# Side-chain changes in a minibinder against a phage tail assembly chaperone

The starting design is a helical minibinder of 73 residues, and modelling finds no reliable position for it on its target, a phage tail assembly chaperone from bacteria. All structures and binding outcomes here are computed predictions, with no experimental measurements behind them.

Target sequence, possibly a single domain of the protein: MSAPVMHRKPLGTRRALHKRVTLDGAEFDICRPTLGEKMDVLSASRAAGEMGDNRQPVDEAAGMMMIARIAACCLYFPGTATRVFTAEDVPAVKNEPWLEEVQGELALAFAGPTLETAKGNSETTPS

Starting binder sequence: MPKEEADRIISLARRAAEALERGEEPPRTFPSDEERRAAFSASLVAFALFADPEDFERFVELFSRYLRARRRR

Modelled complex:
């Protein structure tokens, strides 16, 4: 082996690529989050008072905050397991002009790979 | 998300996209284009989390068409 034998924790695993996009002139990866990451987004949204009793955003501004949380969850530096944004960035991300253009792809990545597979190819049967 | 609400929002997005694609004004359901876009963005979250996958995919397609048509103006 070219490196010492070391045991490493299987943390920070690369997420499955949904789509590479250009934001403000640079490339980034939209990746599919895990179930735990999806639950973290929902928990943060609930804690911030963005979700109503009927599991919908309380208003349009709350909806835009939730999309920004999804963006912070799904956006990675290209080809890496490193997220572009942190939780502290979410209010600023909400106001970025590129968010409107990619929000559909972010939402598709967040919902799951079945939707992505159906969009690009039907060889994998969606359920 | 109730099916009736999903159908209504999908219809609104379709009509808006089709109008812009024909070079026409979108239906006056919303006071402004900015308010229309904000409402659709909020709906996108509800669709992603709580709608049937088929309705979600349809809405994403229609909203994307609307945004492309809007930018061509």
């Amino acid at each position: 082996m070219s490196a010492p034998v070391m045991h490493r924790k299987p943390l920070g695993t690369r997420r499955a690529l949904h789509k590479r996009v250009t934001l403000d002139g640079a490339e980034f990866d939209i990746c599919r989050p895990t179930l735990g990451e999806k639950m973290d987004v929902l928990s943060a949204s609930r804690a911030a008072g963005e979700m109503g009793d009927n599991r919908q955003p309380v208003d349009e501004a709350a909806g835009m905050m939730m999309i920004a949380r999804i963006a912070a969850c799904c956006l990675y530096f290209p080809g890496t397991a490193t997220r572009v944004f942190t939780a502290e960035d979410v209010p600023a991300v909400k106001n970025e002009p590129w968010l409107e253009e990619v929000q559909g792809e972010l939402a598709l990545a967040f919902a799951g790979p079945t939707l992505e597979t159906a969009k690009g190819n039907s060889e994998t049967t969606p359920s | 998300m109730p099916k009736e609400e999903a159908d209504r929002i999908i219809s609104l997005a379709r009509r808006a996209a089709e109008a812009l694609e024909r070079g026409e004004e979108p239906p006056r359901t919303f006071p402004s284009d900015e308010e229309r876009r904000a409402a659709f963005s909020a709906s996108l979250v509800a669709f992603a989390l709580f709608a049937d996958p088929e309705d979600f995919e349809r809405f994403v397609e229609l909203f994307s068409r609307y945004l492309r048509a809007r930018r061509r103006r």

Each trial alters the template, meaning the best design so far, and is compared with it. Changes are always made to the binder.

## 1. A38R, F56L, E57R and E61D

A38R lies in helix 2, and F56L, E57R and E61D in helix 3; the original residues have no assignable contacts. Predicted binding moves sharply upward, and all four changes enter the template.

The binder now docks in a defined way. Its R38 forms a salt bridge with target E60, L56 rests on target A107 and L108, and R57 also lies against that leucine. Binder D61 makes no lasting contact. Charge pairing and a better nonpolar fit plausibly anchor the two helices, though no single change can take the credit.

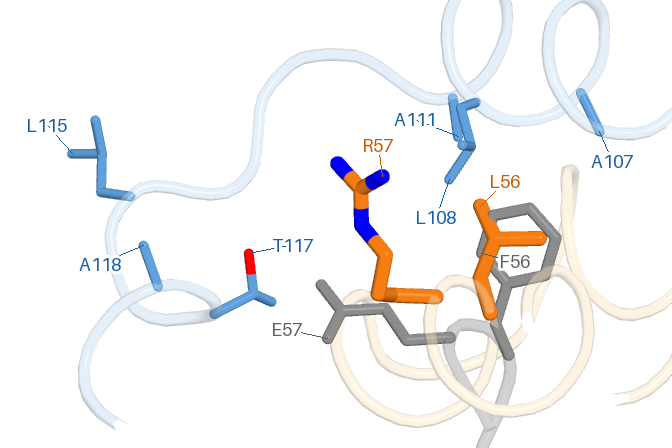
F56L and E57R near target A107, L108 and A111, with old side chains in gray, new ones in orange and target residues in blue. In every panel, a dashed line is a polar contact in that particular model; the discussion ignores those that don't recur across predictions.

## 2. R37N

R37N replaces a helix 2 arginine that forms a salt bridge with target E100. With this change, computed binding comes out much weaker than for the template, so the arginine stays.

Binder N37 still reaches target E100, through a hydrogen bond. A neutral amide is apparently a poor substitute for a positive charge opposite this carboxylate.

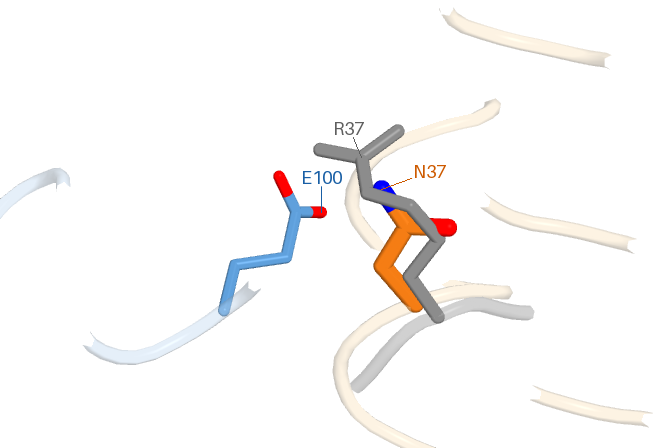
R37N beside target E100.

## 3. F50S

Binder F50, in the loop between helices 2 and 3, leans on target M51 and R55. Swap in serine and the design ends up a stronger predicted binder. F50S is carried forward.

Binder S50 only grazes target N54, but contacts appear elsewhere: binder L44 meets target G104, and binder L49 meets target R55. Removing the bulky ring may let helix 2 settle more closely.

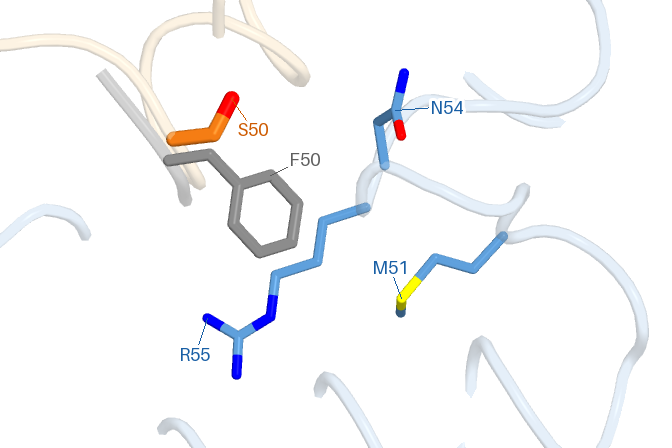
F50S with target M51, N54 and R55.

## 4. E35Q, R37E, A46S and L56Y

E35Q alters a residue that brushes target E60, and R37E reverses the charge paired with target E100. A46S affects packing on target Q56, and L56Y on target A107 and L108. Predicted affinity decreases steeply relative to the template, which is retained.

The variant has no dependable docking position. Repulsion between binder E37 and target E100 is a likely contributor, given trial 2, but the other changes may share the blame.

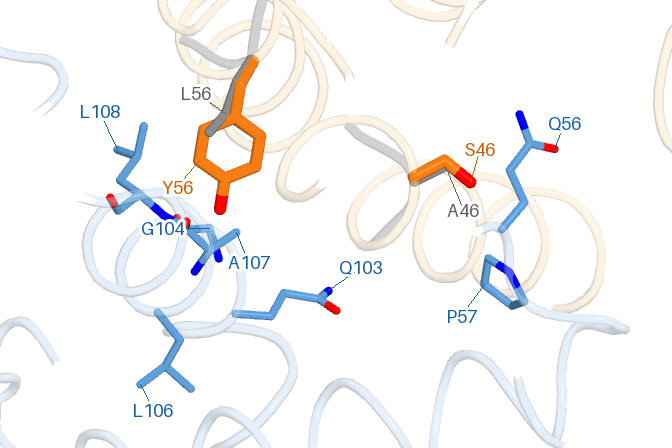
L56Y and A46S, overlaid on the template's pose, with target Q56, P57, A107 and L108.

## 5. A42K

A42K lengthens a helix 2 residue that sits against target E60. The model suggests that this leaves affinity lower than before, and the template is unchanged.

Binder K42 spreads over target P57, D59 and E60, yet forms no salt bridge with either acid. These added contacts do not explain the loss.

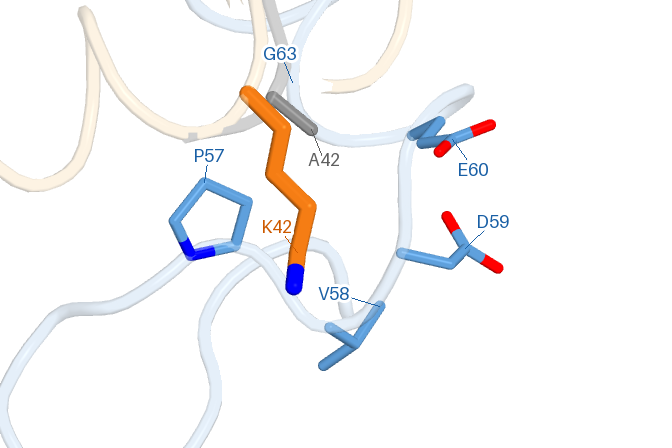
A42K alongside target P57, D59 and E60.

## 6. S41F, A48I, S50D and P53D

S41F replaces a serine hydrogen-bonded to target Q103, and A48I an alanine resting on target A107. S50D and P53D place acids where the binder skims target N54 and contacts target T114, respectively. Predicted binding turns sharply downward, and the set is discarded.

No reliable complex emerges. A phenyl ring at binder position 41 cannot keep the hydrogen bond and may crowd the interface, although its effect is not isolated.

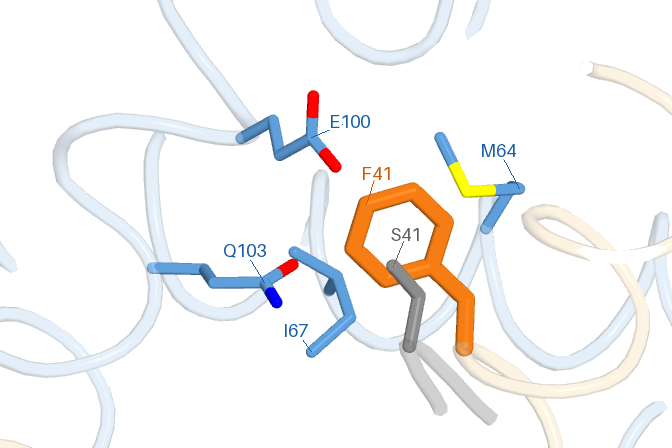
S41F among target M64, I67, E100 and Q103.

## 7. L44V, A46R and L67F

L44V shortens a leucine lying across target Q103, G104 and A107. A46R and L67F enlarge residues touching target Q56 and E100, respectively. With these changes, modelled binding is far weaker than for the template, and none is kept.

Binder V44 contacts target I67 and Q103 but no longer reaches G104 or A107. Binder R46 gains a hydrogen bond to target Q56 and contact with P57, while binder F67 stays on target E100. Lost packing along the target helix may outweigh the new polar contact.

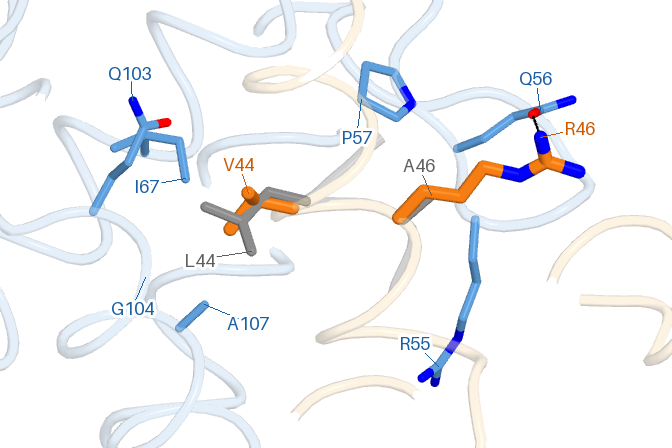
L44V and A46R with target Q56, P57, I67, Q103, G104 and A107.

## 8. M1Y, A48L, L49F and L67M

M1Y alters a residue that just reaches target Q56, and L67M one lying on target E100. A48L adds bulk against target A107, and L49F against target L42, R55 and F110. Swapping these in gives a much weaker predicted binder, so the template stands.

Binder L48 shifts to target F110 and A111, binder F49 adds target M66, and the other two keep their partners. Meanwhile binder L44 loses target G104, and binder L56 loses target A107. Extra bulk at the end of helix 2 may lever neighbouring residues off the surface.

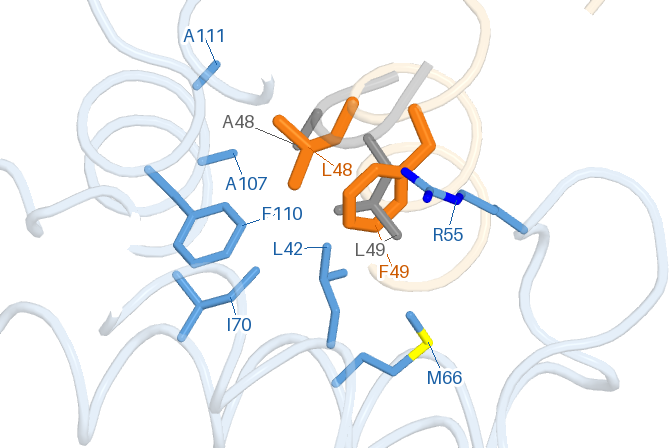
L49F and A48L with target L42, R55, M66, A107, F110 and A111.

## 9. L56F, R57M and F63H

L56F, R57M and F63H all fall in helix 3, where the leucine touches target A107 and L108, the arginine target L108, and the phenylalanine target Q103. Computed affinity decreases relative to the template, and the changes are dropped.

Binder F56 adds target A111, and binder H63 gains a hydrogen bond to target Q103. However, binder M57 has no stable partner, and binder A48 loses target A107. The larger ring at position 56 may displace its neighbour, though this is only one possible cause.

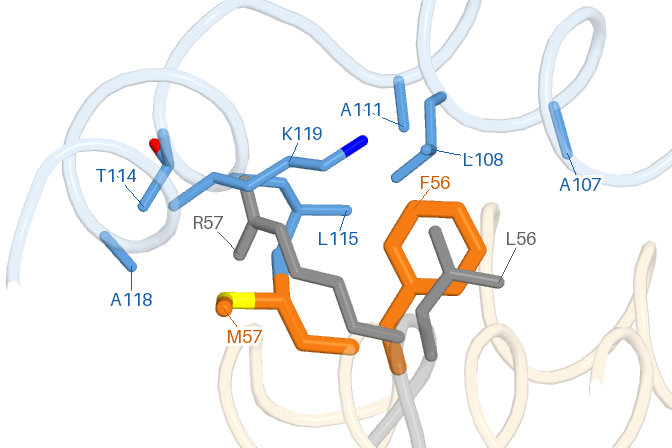
L56F and R57M near target A107, L108 and A111.

## 10. M1R, A46E, R57K and F63I

M1R and A46E change residues that meet target Q56, the methionine only faintly. R57K and F63I change those resting on target L108 and Q103, respectively. The model puts affinity far lower than before, and the template is kept.

Binder R1 and I63 make no persistent contact, and binder K57 only skims target L108 and T114. Binder E46 remains on target Q56, and binder R37 adds packing against target E100. Loosened contact along helix 3 is a plausible cause.

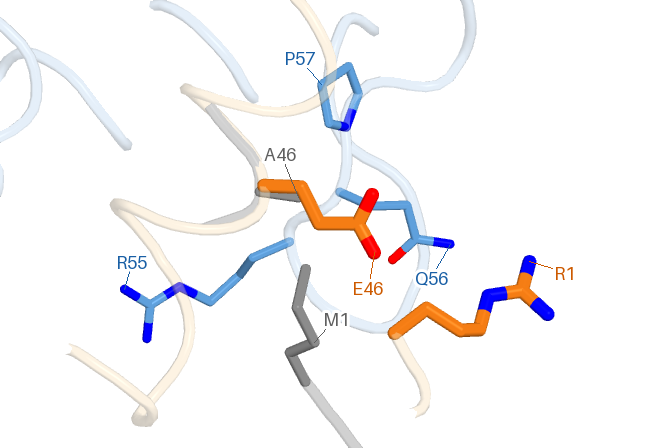
A46E and M1R with target R55, Q56 and P57.

## 11. S41A, A46F, L56F and L67Q

S41A replaces the serine bonded to target Q103. A46F alters packing on target Q56, L56F on target A107 and L108, and L67Q on target E100. The predicted direction of binding is steeply downward, and nothing is carried forward.

Binder A41 loses the hydrogen bond and merely brushes target I67, while binder Q67 hardly reaches target E100. Binder F46 keeps target Q56, and binder F56 trades target L108 for A111. Several weakened contacts probably add up.

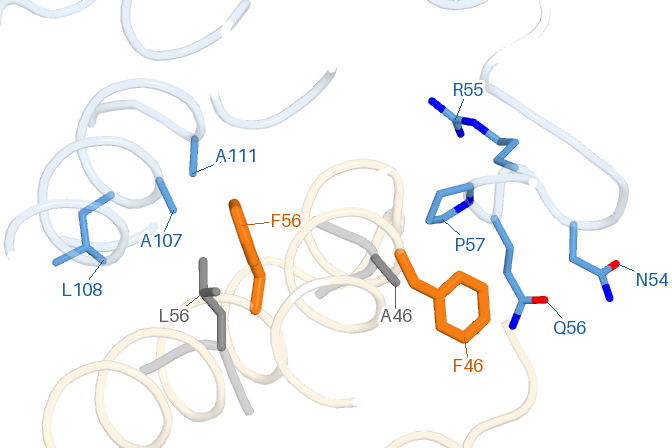
L56F and A46F with target Q56, A107, L108 and A111.

## 12. A39E, V45L, L49R and P53S

V45L enlarges a valine nestled among target P57, G63, M66 and I67, and L49R puts a charge against target L42, R55 and F110. A39E alters a glancing contact with target E60, and P53S a contact with target T114. With this set, expected binding comes out far weaker than for the template, which stays.

The binder can no longer be placed reliably. Crowding at its position 45 could contribute, as could like charges near target R55 and E60.

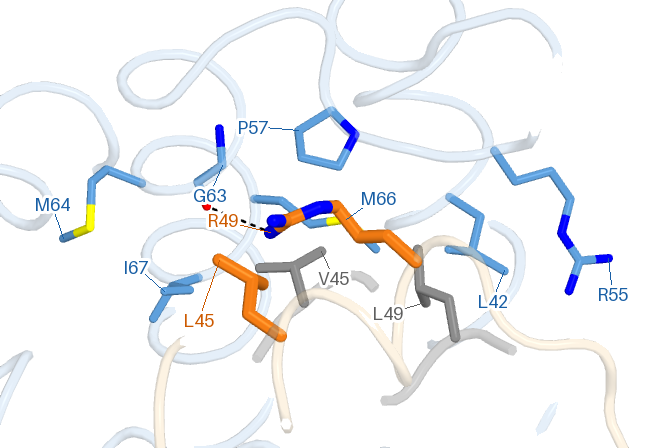
L49R and V45L with target L42, R55, P57, G63, M66 and I67.

## 13. S41T, A42K and S50D

S41T adds a methyl group to the serine bonded to target Q103. A42K again replaces the alanine on target E60, and S50D the serine grazing target N54. Swap in all three and the design ends up a stronger predicted binder, becoming the template.

Binder T41 keeps the hydrogen bond and also fits against target M64, I67 and Q103. Binder K42 covers target P57, D59 and E60, binder D50 lightly touches target N54 and Q56, and binder L49 loses target R55. Since A42K alone is unfavourable in trial 5, threonine's combination of hydroxyl and nonpolar surface is an appealing explanation, but it cannot be separated from the accompanying changes.

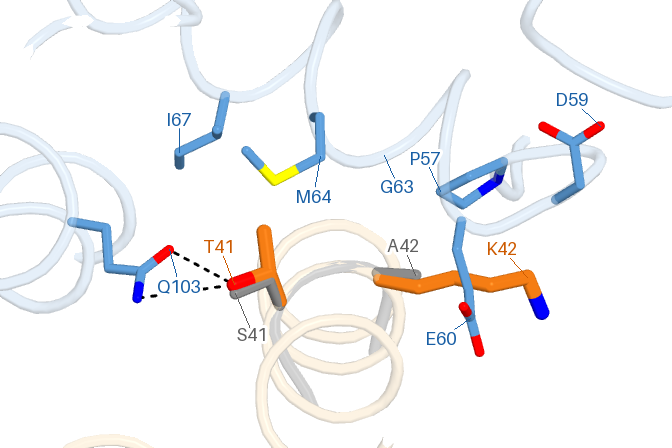
S41T and A42K with target P57, D59, E60, M64, I67 and Q103.

## 14. L44F, V45E, L49Y and L56F

V45E puts an acid among target P57, G63, M66 and I67. L44F introduces a ring against target Q103, G104 and A107, L49Y against target L42, and L56F against target A107 and L108. Predicted affinity falls far below the template's, and the variant is set aside.

The binder docks differently. Its E45 forms a salt bridge with target R46 and touches target M51. Its Y49 lies on target L35, K38, M39 and L42, hydrogen-bonding to the K38 backbone. Binder F44 moves to target M66, and binder F56 to target I70, A107, F110 and A111. The earlier arrangement probably cannot accommodate the charge and added bulk.

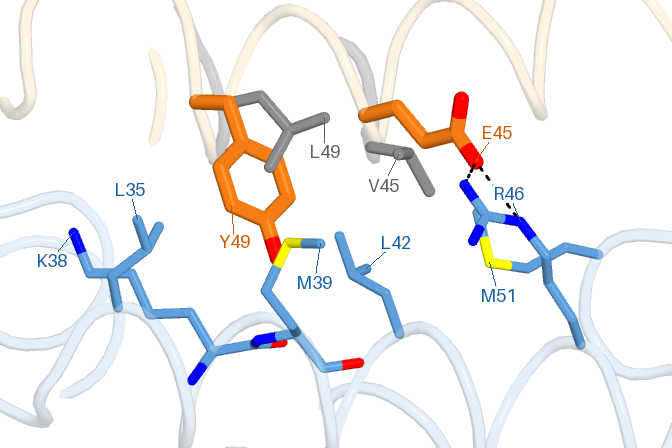
L49Y and V45E, with the template laid onto the variant's pose, near target L35, K38, M39, L42, R46 and M51.

## 15. R38I, V45E, R57M and L67R

R38I removes the charge paired with target E60, and V45E again alters the valine among target P57, G63, M66 and I67. R57M and L67R change residues on target L108 and E100, respectively. The model suggests that affinity ends up much lower, so the template holds.

No well-defined complex forms. As in trial 14, the cost of burying a carboxylate in a nonpolar patch is a likely factor, though V45E is not tested alone.

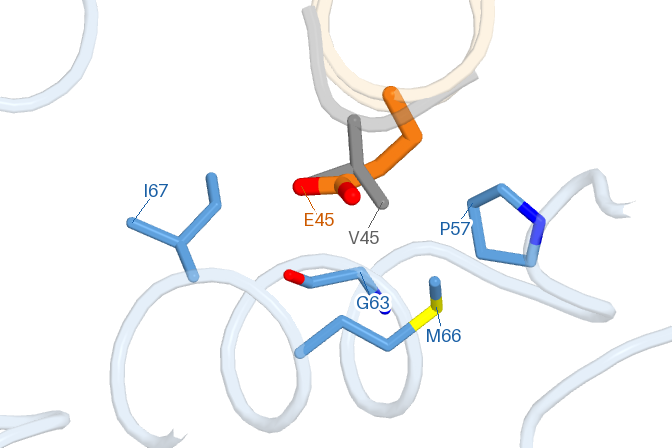
V45E with target P57, G63, M66 and I67.

## 16. R15E, R38A and S64Q

R38A trims the arginine that forms a salt bridge with target E60. R15E in helix 1 and S64Q in helix 3 alter residues with no regular target contact. Predicted binding shows essentially no movement, and the template is retained.

Binder A38 still touches target E60, binder Q64 brushes target G104 and E105, and binder E15 remains without a partner. The salt bridge appears dispensable here, unless the other changes offset its loss.

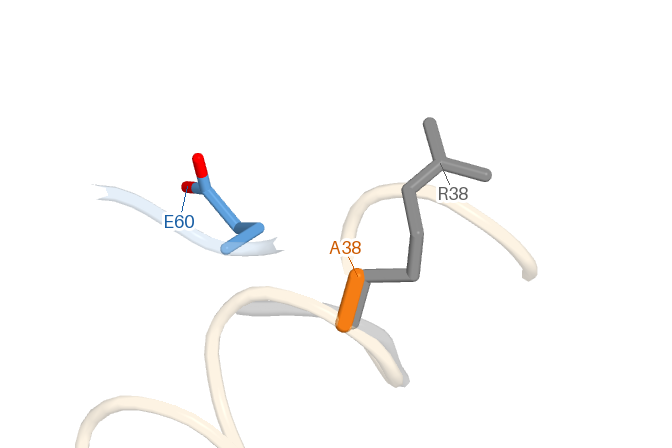
R38A beside target E60.

## The final design

The best design overall comes from trial 13 and differs from the start by A38R, S41T, A42K, F50D, F56L, E57R and E61D. Its interface is modelled with confidence, and its predicted binding is far stronger than that of the starting design.

Final binder sequence: MPKEEADRIISLARRAAEALERGEEPPRTFPSDEERRRAFTKSLVAFALDADPEDLRRFVDLFSRYLRARRRR

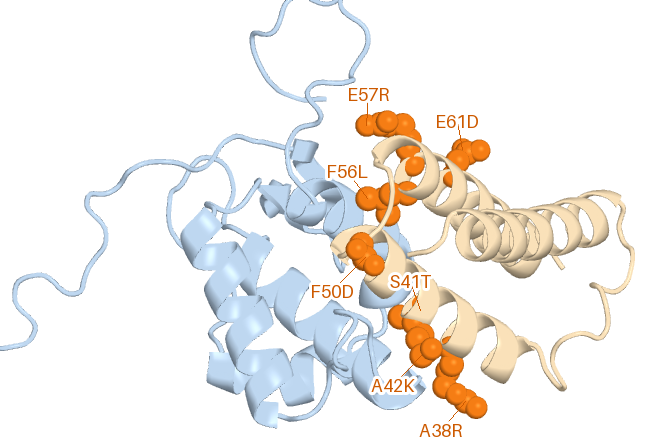
The whole final complex, with the target in pale blue, the binder in pale orange and side chains that differ from the start as orange spheres.

## What the target favours

The predictions favour a compact aliphatic core on binder helices 2 and 3. Binder V45 sits among target P57, G63, M66 and I67, and binder L49 on target L42. Binder L44, A48, L56 and V60 line the target helix from Q103 to L108. Around them, binder R57, F63 and L67 rest on target L108, Q103 and E100, respectively.

Among polar contacts, the clearest preference is for arginine at binder position 37, opposite target E100. Binder R71 pairs with target E101 but is untested, while binder R38 seems optional. The better designs keep a small hydroxyl-bearing residue at binder position 41, bonded to target Q103, and a small polar residue in place of phenylalanine at position 50.

The predictions argue against removing or reversing the charge at binder position 37. Less certainly, because these changes occur only in combinations, they also disfavour charges at positions 45 and 49, larger residues at 46 and 48, and aromatic rings at 56. Extra contacts alone do not ensure stronger predicted binding, especially when neighbouring residues lose theirs.